# Editing an antibody against an XRE-family helix-turn-helix domain

The starting design is an antibody Fv that sits across the helices and connecting loops of its target, the XRE-family helix-turn-helix domain of a DNA-binding transcriptional regulator from Thermomonosporaceae. All structures and binding outcomes here are computational predictions, and none has been measured.

Target sequence: MAGNDSRSRPPRDFVIDGAWPHATLTDHHGAHVAQRLARRLAQAMAEQGLSANRLAHDSGVNRQTIANVLAGAVWPDLLTIAKLERALACHLWPAHQHTR

Starting design: VH: EVQLVESGAEVKKPGASVKVSCKASGYDFTDDDIHWVRQAPGQRLEWMGWIDPLIAVTKYSQKFQDRVTITRDTSASTAYMELSSLRSEDTAIYYCARETLLGYDSISETYKPGIDYWGQGTLVTVSS VL: QSALTQPASVSGSPGQSITISCTGTSSDVGDLKDLSWFQQHPGKAPKLMLYDVSKRPSGVSSRFSGSKSGNTASLTISGLQAEDEADYYCSSTADGYIIVFGGGTKLTVL

Backbone model:
Amino acid sequence: MAGNDSRSRPPRDFVIDGAWPHATLTDHHGAHVAQRLARRLAQAMAEQGLSANRLAHDSGVNRQTIANVLAGAVWPDLLTIAKLERALACHLWPAHQHTR
Amino acid sequence: EVQLVESGAEVKKPGASVKVSCKASGYDFTDDDIHWVRQAPGQRLEWMGWIDPLIAVTKYSQKFQDRVTITRDTSASTAYMELSSLRSEDTAIYYCARETLLGYDSISETYKPGIDYWGQGTLVTVSS
Amino acid sequence: QSALTQPASVSGSPGQSITISCTGTSSDVGDLKDLSWFQQHPGKAPKLMLYDVSKRPSGVSSRFSGSKSGNTASLTISGLQAEDEADYYCSSTADGYIIVFGGGTKLTVL
């Protein structure tokens, strides 16, 4: 529907080639950040041997929210990211790197 | 109703491998973890490992990590446990079991897990 | 040997109460994280009786109760019945998200 961009489009809707979370995305900064965050989340879970249920147990984030972040089905909010980072003891938000 | 149906009994020779299947029904297979637990005749329960079918993350008991592989096929709602280099002491009943979040404590803001449904077990006999 | 220690056997008469203990003997299970109890009748799969120390899943009788003090958890079965005769196992989540089972306790109803 033309002119109805006020509805939320989940991060995965910005895929133009390949499959989330390793896809080529449109030039949308938020979607690129969400994909990097999803990859970092999946990697941290694999490295630490954490299931989504175990991470939900440790973080207090609803298991379905964790699944949706991994799948690019939602935009994670600040509280969700903070709880996951605390439980994983690592950063999920991509750090900005100064180029010299 | 939640059910875990395991594959049939196996007879193997030392040095072979065995792959046991565990078909889940009555819930969304990717919502919960699957554990593998064995019990030799007259012996205690012995945890082997688990898989999260959502993302295929696994954790293995240190005792088995060199010989066990746990996998899944989400389209078949089935988990698998493969144990290689079998010995006579591997003769046991092998159970799959579902671990789910059974409760939430709003004060601590934590979910509370439990291993609530078990398969009927698969007898694996290793003999010469 | 299991890091969760249970007595090998306990016994009681119908109508009595009995208690089965489960003690974490190492630092990685001593806080009894996610402590659960399972009942296993001969030839059957285990059945979850309690989770998170004292919580009963749906369908488990209120005769089964649990508690924890320090590094020891207790399963109490009140009003013993013949069908309570079974093996009972505790379990806990150890460091690294691995599961530890106790050695099991044979309950005999005399």

Heavy-chain residues carry the prefix H:, light-chain residues L:, and target residues none. Numbering runs sequentially along each chain rather than following an antibody scheme.

CDR-H1 hydrogen-bonds to S51, N53 and R63. CDR-H2 covers M45, A46, the G49–S51 loop and A67, while CDR-H3 reaches from N53 to N62. The light chain meets L50, R54, H57 and D58.

## Trial 1: H:L54->Q + L:D34->E

H:L54 in CDR-H2 packs against A67, while L:D34 in CDR-L1 forms a salt bridge with R54 and a hydrogen bond with H57. What happens with a polar glutamine and a longer acid?

The design is predicted to bind more weakly. H:Q54 hydrogen-bonds to R63 and the A67 backbone and touches A67 and L70. L:E34 keeps the salt bridge but loses H57. That loss, or the cost of burying an amide, may outweigh the new bonds.

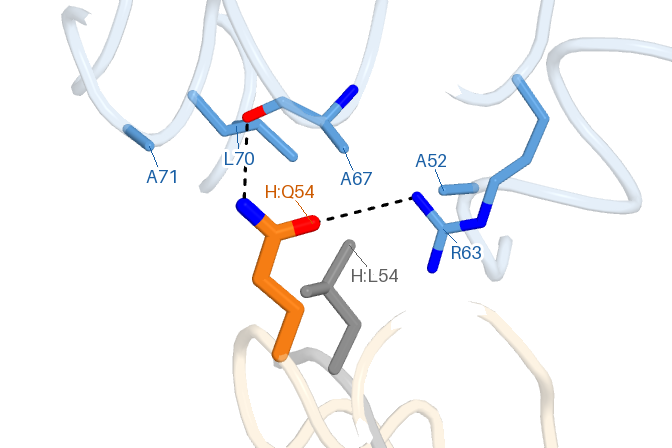
H:L54->Q near R63, A67 and L70, with the old side chain gray, the new one orange and target residues blue. Here and below, any dashes link polar atoms that lie close in one sampled model; some don't hold up in repeat predictions, and the text doesn't count them.

## Trial 2: H:L54->Y

How does tyrosine compare with the leucine resting on A67?

Computed binding goes down, so the starting design stays. H:Y54 still packs on A67 and adds a hydrogen bond to its backbone. The site may suit leucine's shape better than a large, partly polar ring.

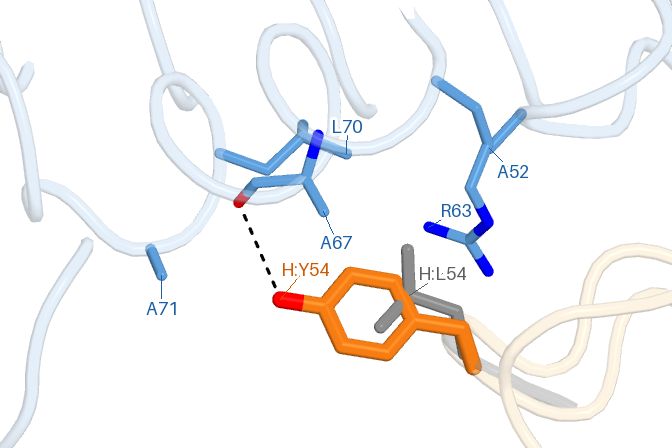
H:L54->Y beside R63, A67 and L70.

## Trial 3: H:L101->I + H:Y111->W + L:Y97->H

In CDR-H3, H:L101 packs on N53, and H:Y111 covers A56, G60 and N62, hydrogen-bonding to the last. L:Y97 in CDR-L3 lies against L50, R54 and D58 and bonds to D58. What comes of changing all three?

This combination is expected to be a stronger binder and becomes the best design so far. H:I101 stays on N53, H:W111 covers the same patch but bonds to the G60 backbone, and L:H97 keeps only L50. H:E99 also gains a backbone hydrogen bond with N53. Tryptophan's broad ring plausibly suits a surface of small residues, though this trial cannot divide the credit.

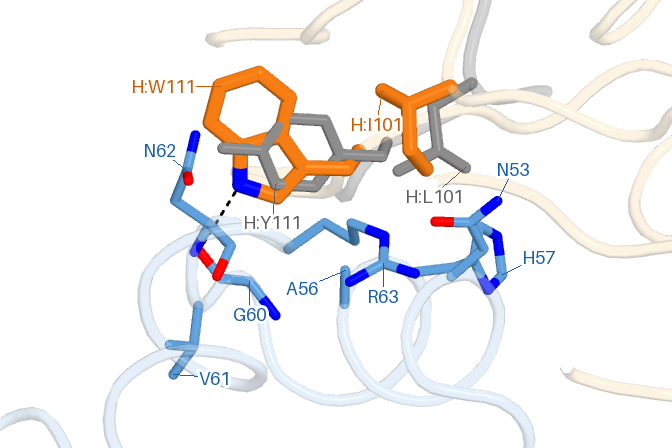
H:Y111->W and H:L101->I with N53, A56, G60 and N62.

## Trial 4: H:T110->S

H:T110 in CDR-H3 only grazes H57 and G60. Does removing its methyl group matter?

The edit is predicted to strengthen binding and is carried forward. H:S110 hydrogen-bonds to the H57 backbone, probably because the smaller side chain can orient its hydroxyl more freely.

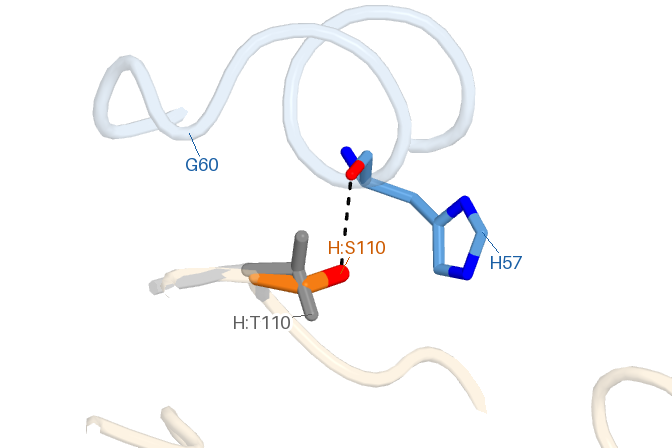
H:T110->S next to H57 and G60.

## Trial 5: H:D31->I + H:L54->I + L:H97->Y

H:D31 in CDR-H1 makes a backbone hydrogen bond with R63, and H:L54 packs on A67. In the current model, L:H97 touches L50 and R54 and bonds to D58. How do two isoleucines and a restored tyrosine fare?

Computed binding drops sharply, and the edits are discarded. H:I31 merely packs against R63, H:I54 touches A67 and L70, and L:Y97 keeps only R54. H:D32 trades its N53 bond for a salt bridge with R63, and H:T30 loses its R63 bond. A disturbed CDR-H1 network is one possible cause.

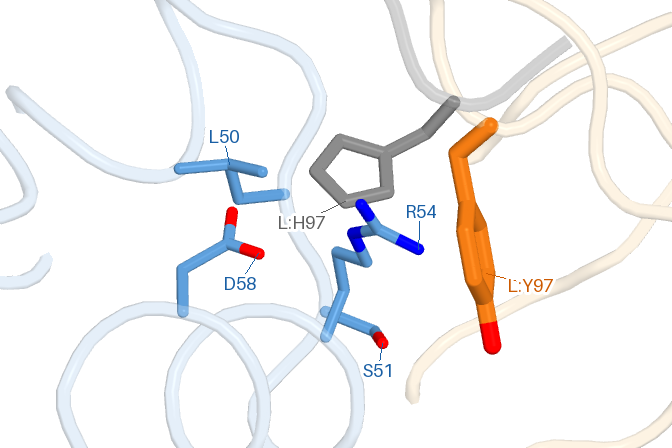
L:H97->Y with L50, R54 and D58.

## Trial 6: H:D32->Y + H:I101->R

H:D32 in CDR-H1 hydrogen-bonds to N53, and H:I101 packs against it. What do a ring and a positive charge do here?

The pair is expected to hurt badly and is not kept. H:Y32 makes little contact. H:R101 bonds to N53 but brings its charge close to R63, where repulsion is likely. The bond from H:S110 to H57 also disappears.

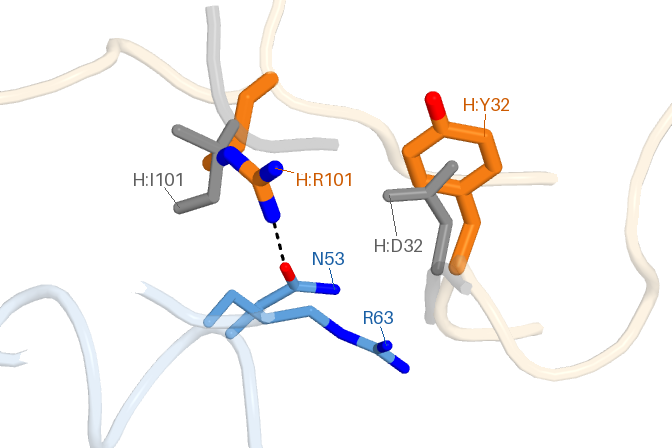
H:I101->R and H:D32->Y near N53 and R63.

## Trial 7: H:D31->S + H:I101->L

H:D31 holds R63 through a backbone bond, and H:I101 rests on N53. What follows from serine at the first and the original leucine at the second?

Predicted binding weakens, so neither is adopted. Both contacts survive, but H:V57 loses M45 and L:T93 loses a hydrogen bond to R54. The contacts do not show which edit is responsible.

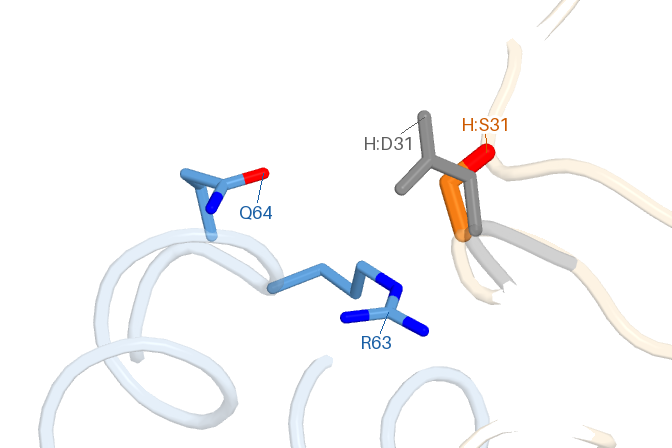
H:D31->S beside R63 and Q64.

## Trial 8: H:D31->E + H:E99->D

H:D31 has its backbone bond with R63, while H:E99 in CDR-H3 has one with N53 and a salt bridge to R54. What if the two acids swap lengths?

Computed binding is about the same, and the best design so far stands. H:D99 keeps both interactions, and H:E31 makes backbone bonds with N53 as well as R63. With both charges preserved, length seems to matter little.

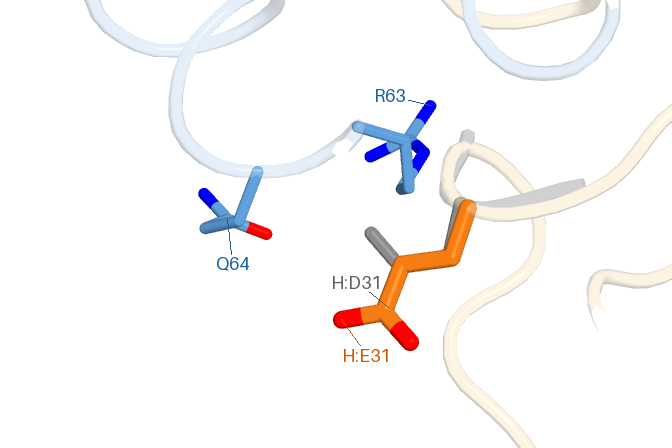
H:D31->E beside R63 and Q64.

## Trial 9: H:I101->V + H:P113->T

These CDR-H3 residues pack on N53 and H57, respectively. How do valine and threonine perform in their places?

The result is expected to be a weaker binder and is set aside. Both new side chains only brush the target, and the hydrogen bonds from H:D32 and H:S110 vanish. Valine may be too short, and losing proline may loosen the loop.

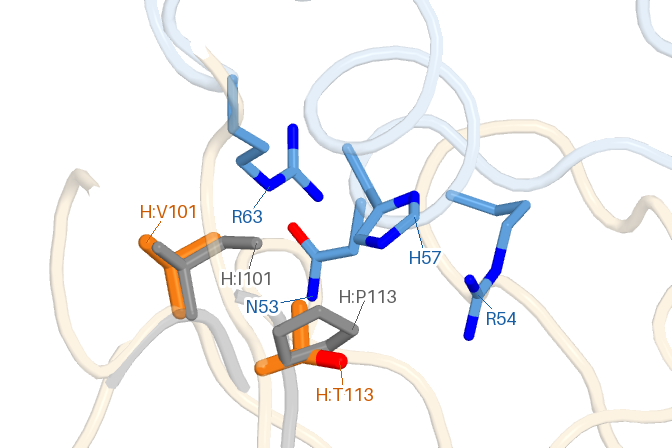
H:I101->V and H:P113->T near N53, H57 and R63.

## Trial 10: H:D33->N + H:W50->Y + H:W111->N

H:D33 in CDR-H1 bonds to S51, H:W50 in CDR-H2 covers G49, L50 and S51, and H:W111 covers A56, G60 and N62. What is the effect of one neutralized acid and two smaller side chains?

The design is predicted to bind far more weakly and is dropped. No reliable bound arrangement emerges, so there are no new contacts to interpret. Losing two broad packing surfaces at once is a plausible cause.

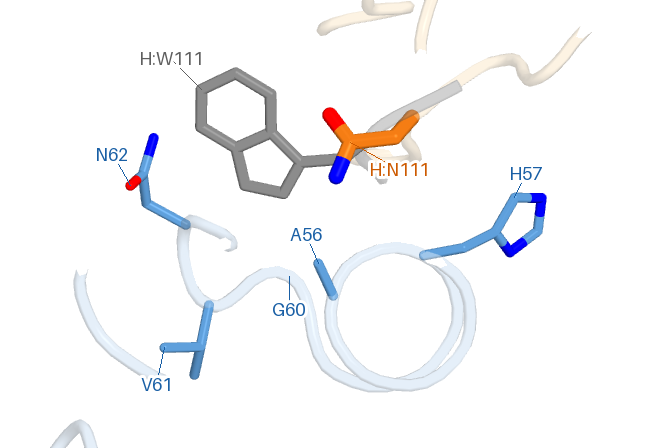
H:W111->N with A56, G60 and N62.

## Trial 11: L:H97->Y

L:H97 touches L50 and R54 and bonds to D58. What does restoring tyrosine do on its own?

Predicted binding is essentially unchanged, and histidine stays. L:Y97 makes the same contacts and also packs on D58. Either polar ring appears adequate, which suggests that the other edits drove the outcomes of trials 3 and 5.

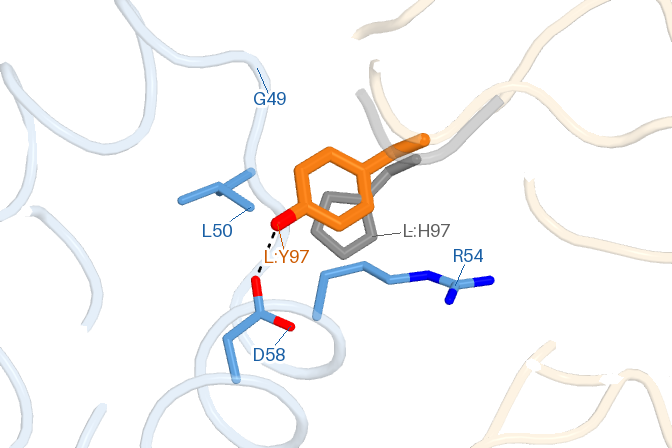
L:H97->Y with L50, R54 and D58.

## Trial 12: H:L54->I + H:P113->A

H:L54 packs on A67 and H:P113 on H57. How do isoleucine and alanine compare?

Computed binding falls steeply, and the pair is rejected. H:I54 still touches A67, but H:A113 has no lasting contact, and H:D32 and H:S110 lose their hydrogen bonds. The echo of trial 9 suggests that proline shapes CDR-H3. However, H:I54 also features in trial 5's large drop, so both edits are suspect.

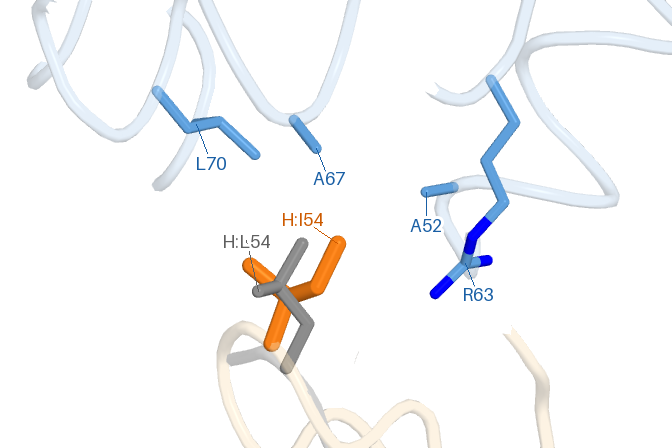
H:L54->I near A67 and L70.

## Trial 13: H:I101->L

H:I101 packs on N53. Does returning to its isomer, with nothing else changed, make a difference?

The edit is predicted to weaken binding, so isoleucine remains. H:L101 touches both N53 and R63, but H:E99 loses its backbone bond with N53. Isoleucine's branching may position the loop better. This supports a role for it in trial 3, and leucine could account for trial 7's decline.

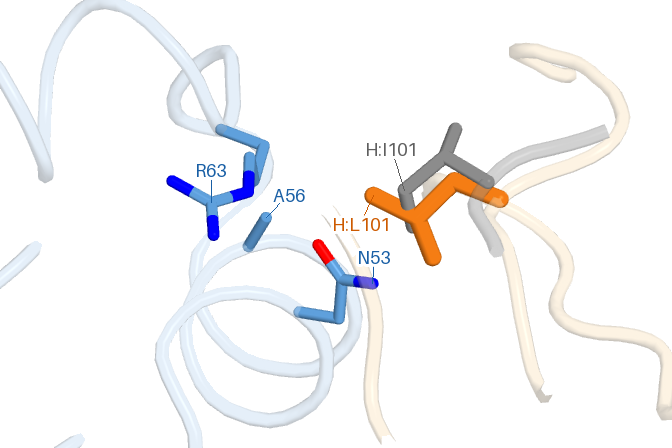
H:I101->L with N53, A56 and R63.

## Trial 14: H:I55->V + L:T93->V

H:I55 in CDR-H2 packs on M45, and L:T93 in CDR-L3 hydrogen-bonds to R54. What does valine at both positions bring?

Computed binding goes up, making this the best design so far. H:V55 only skims M45 and L70, L:V93 packs against R54, and L:H97 loses its D58 bond. Nonpolar contact with the arginine's stem may help, but the contacts do not clearly explain the gain, and neither edit is tested alone.

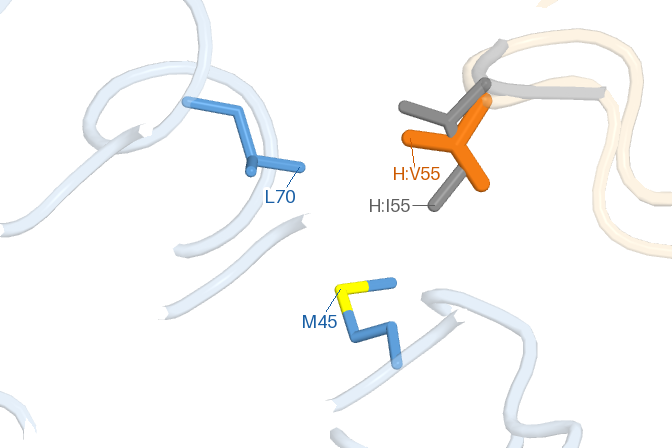
H:I55->V near M45 and L70.

## Trial 15: H:D32->T

H:D32 hydrogen-bonds to N53. What changes with a small, neutral threonine?

Computed binding holds roughly level, and aspartate is retained. H:T32 hardly reaches N53 or R63, while H:D31 gains a salt bridge with R63 and H:V55 packs on M45. The N53 bond seems dispensable, perhaps because these contacts compensate.

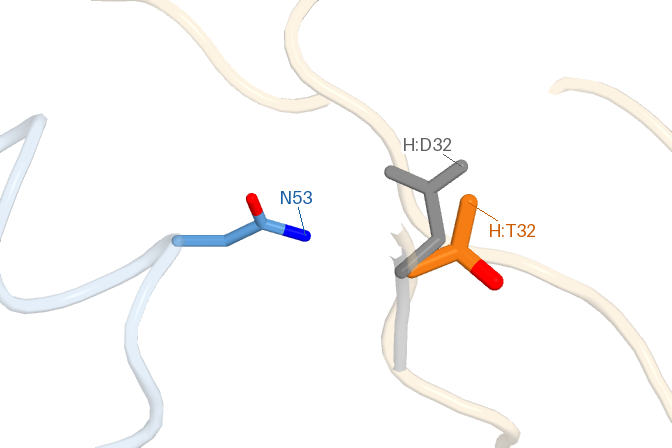
H:D32->T beside N53.

## Trial 16: L:D34->W

L:D34 pairs with R54 and bonds to H57. How does tryptophan fare there?

It is expected to hurt and is not kept. L:W34 both bonds to and packs on H57, but the salt bridge is gone. Together with trial 1, this suggests that aspartate is valuable for engaging both residues at once.

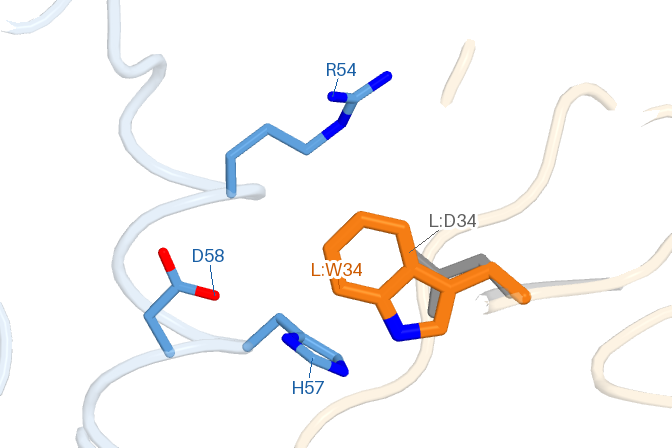
L:D34->W with R54, H57 and D58.

## The final design

The best design overall comes from trial 14 and carries H:I55->V + H:L101->I + H:T110->S + H:Y111->W + L:T93->V + L:Y97->H. It is predicted to bind much more tightly than the start, with a confidently modelled interface.

Final sequence: VH: EVQLVESGAEVKKPGASVKVSCKASGYDFTDDDIHWVRQAPGQRLEWMGWIDPLVAVTKYSQKFQDRVTITRDTSASTAYMELSSLRSEDTAIYYCARETILGYDSISESWKPGIDYWGQGTLVTVSS VL: QSALTQPASVSGSPGQSITISCTGTSSDVGDLKDLSWFQQHPGKAPKLMLYDVSKRPSGVSSRFSGSKSGNTASLTISGLQAEDEADYYCSSVADGHIIVFGGGTKLTVL

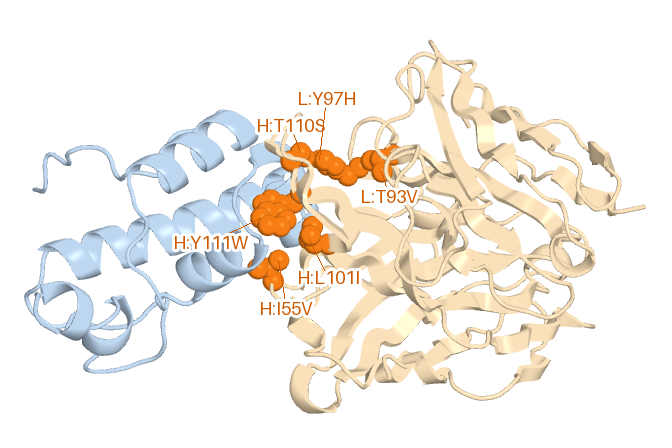
The whole final complex, with the target pale blue, the binder pale orange and side chains that differ from the start as orange spheres.

## What this target wants from a binder

The predictions favor a closely fitted CDR-H3: isoleucine at H:101 against N53, serine at H:110 bonding to the H57 backbone, and probably proline at H:113 against H57. Broad aromatics at H:50 and H:111 cover the G49–S51 loop and the A56/G60/N62 patch, although neither position is tested alone.

Around R54, they favor aspartate at L:34, which also reaches H57, and accept histidine or tyrosine at L:97. Valines at L:93 and H:55 are favored as a pair. Leucine at H:54 suits A67, and polar CDR-H1 residues hold S51, N53 and R63, with some latitude at H:31 and H:32.

The predictions argue against positive charge near R63, tyrosine at H:54, and stripping away proline or aromatic packing. An added hydrogen bond does not by itself raise computed binding, and the shape of the side chain appears to count at least as much.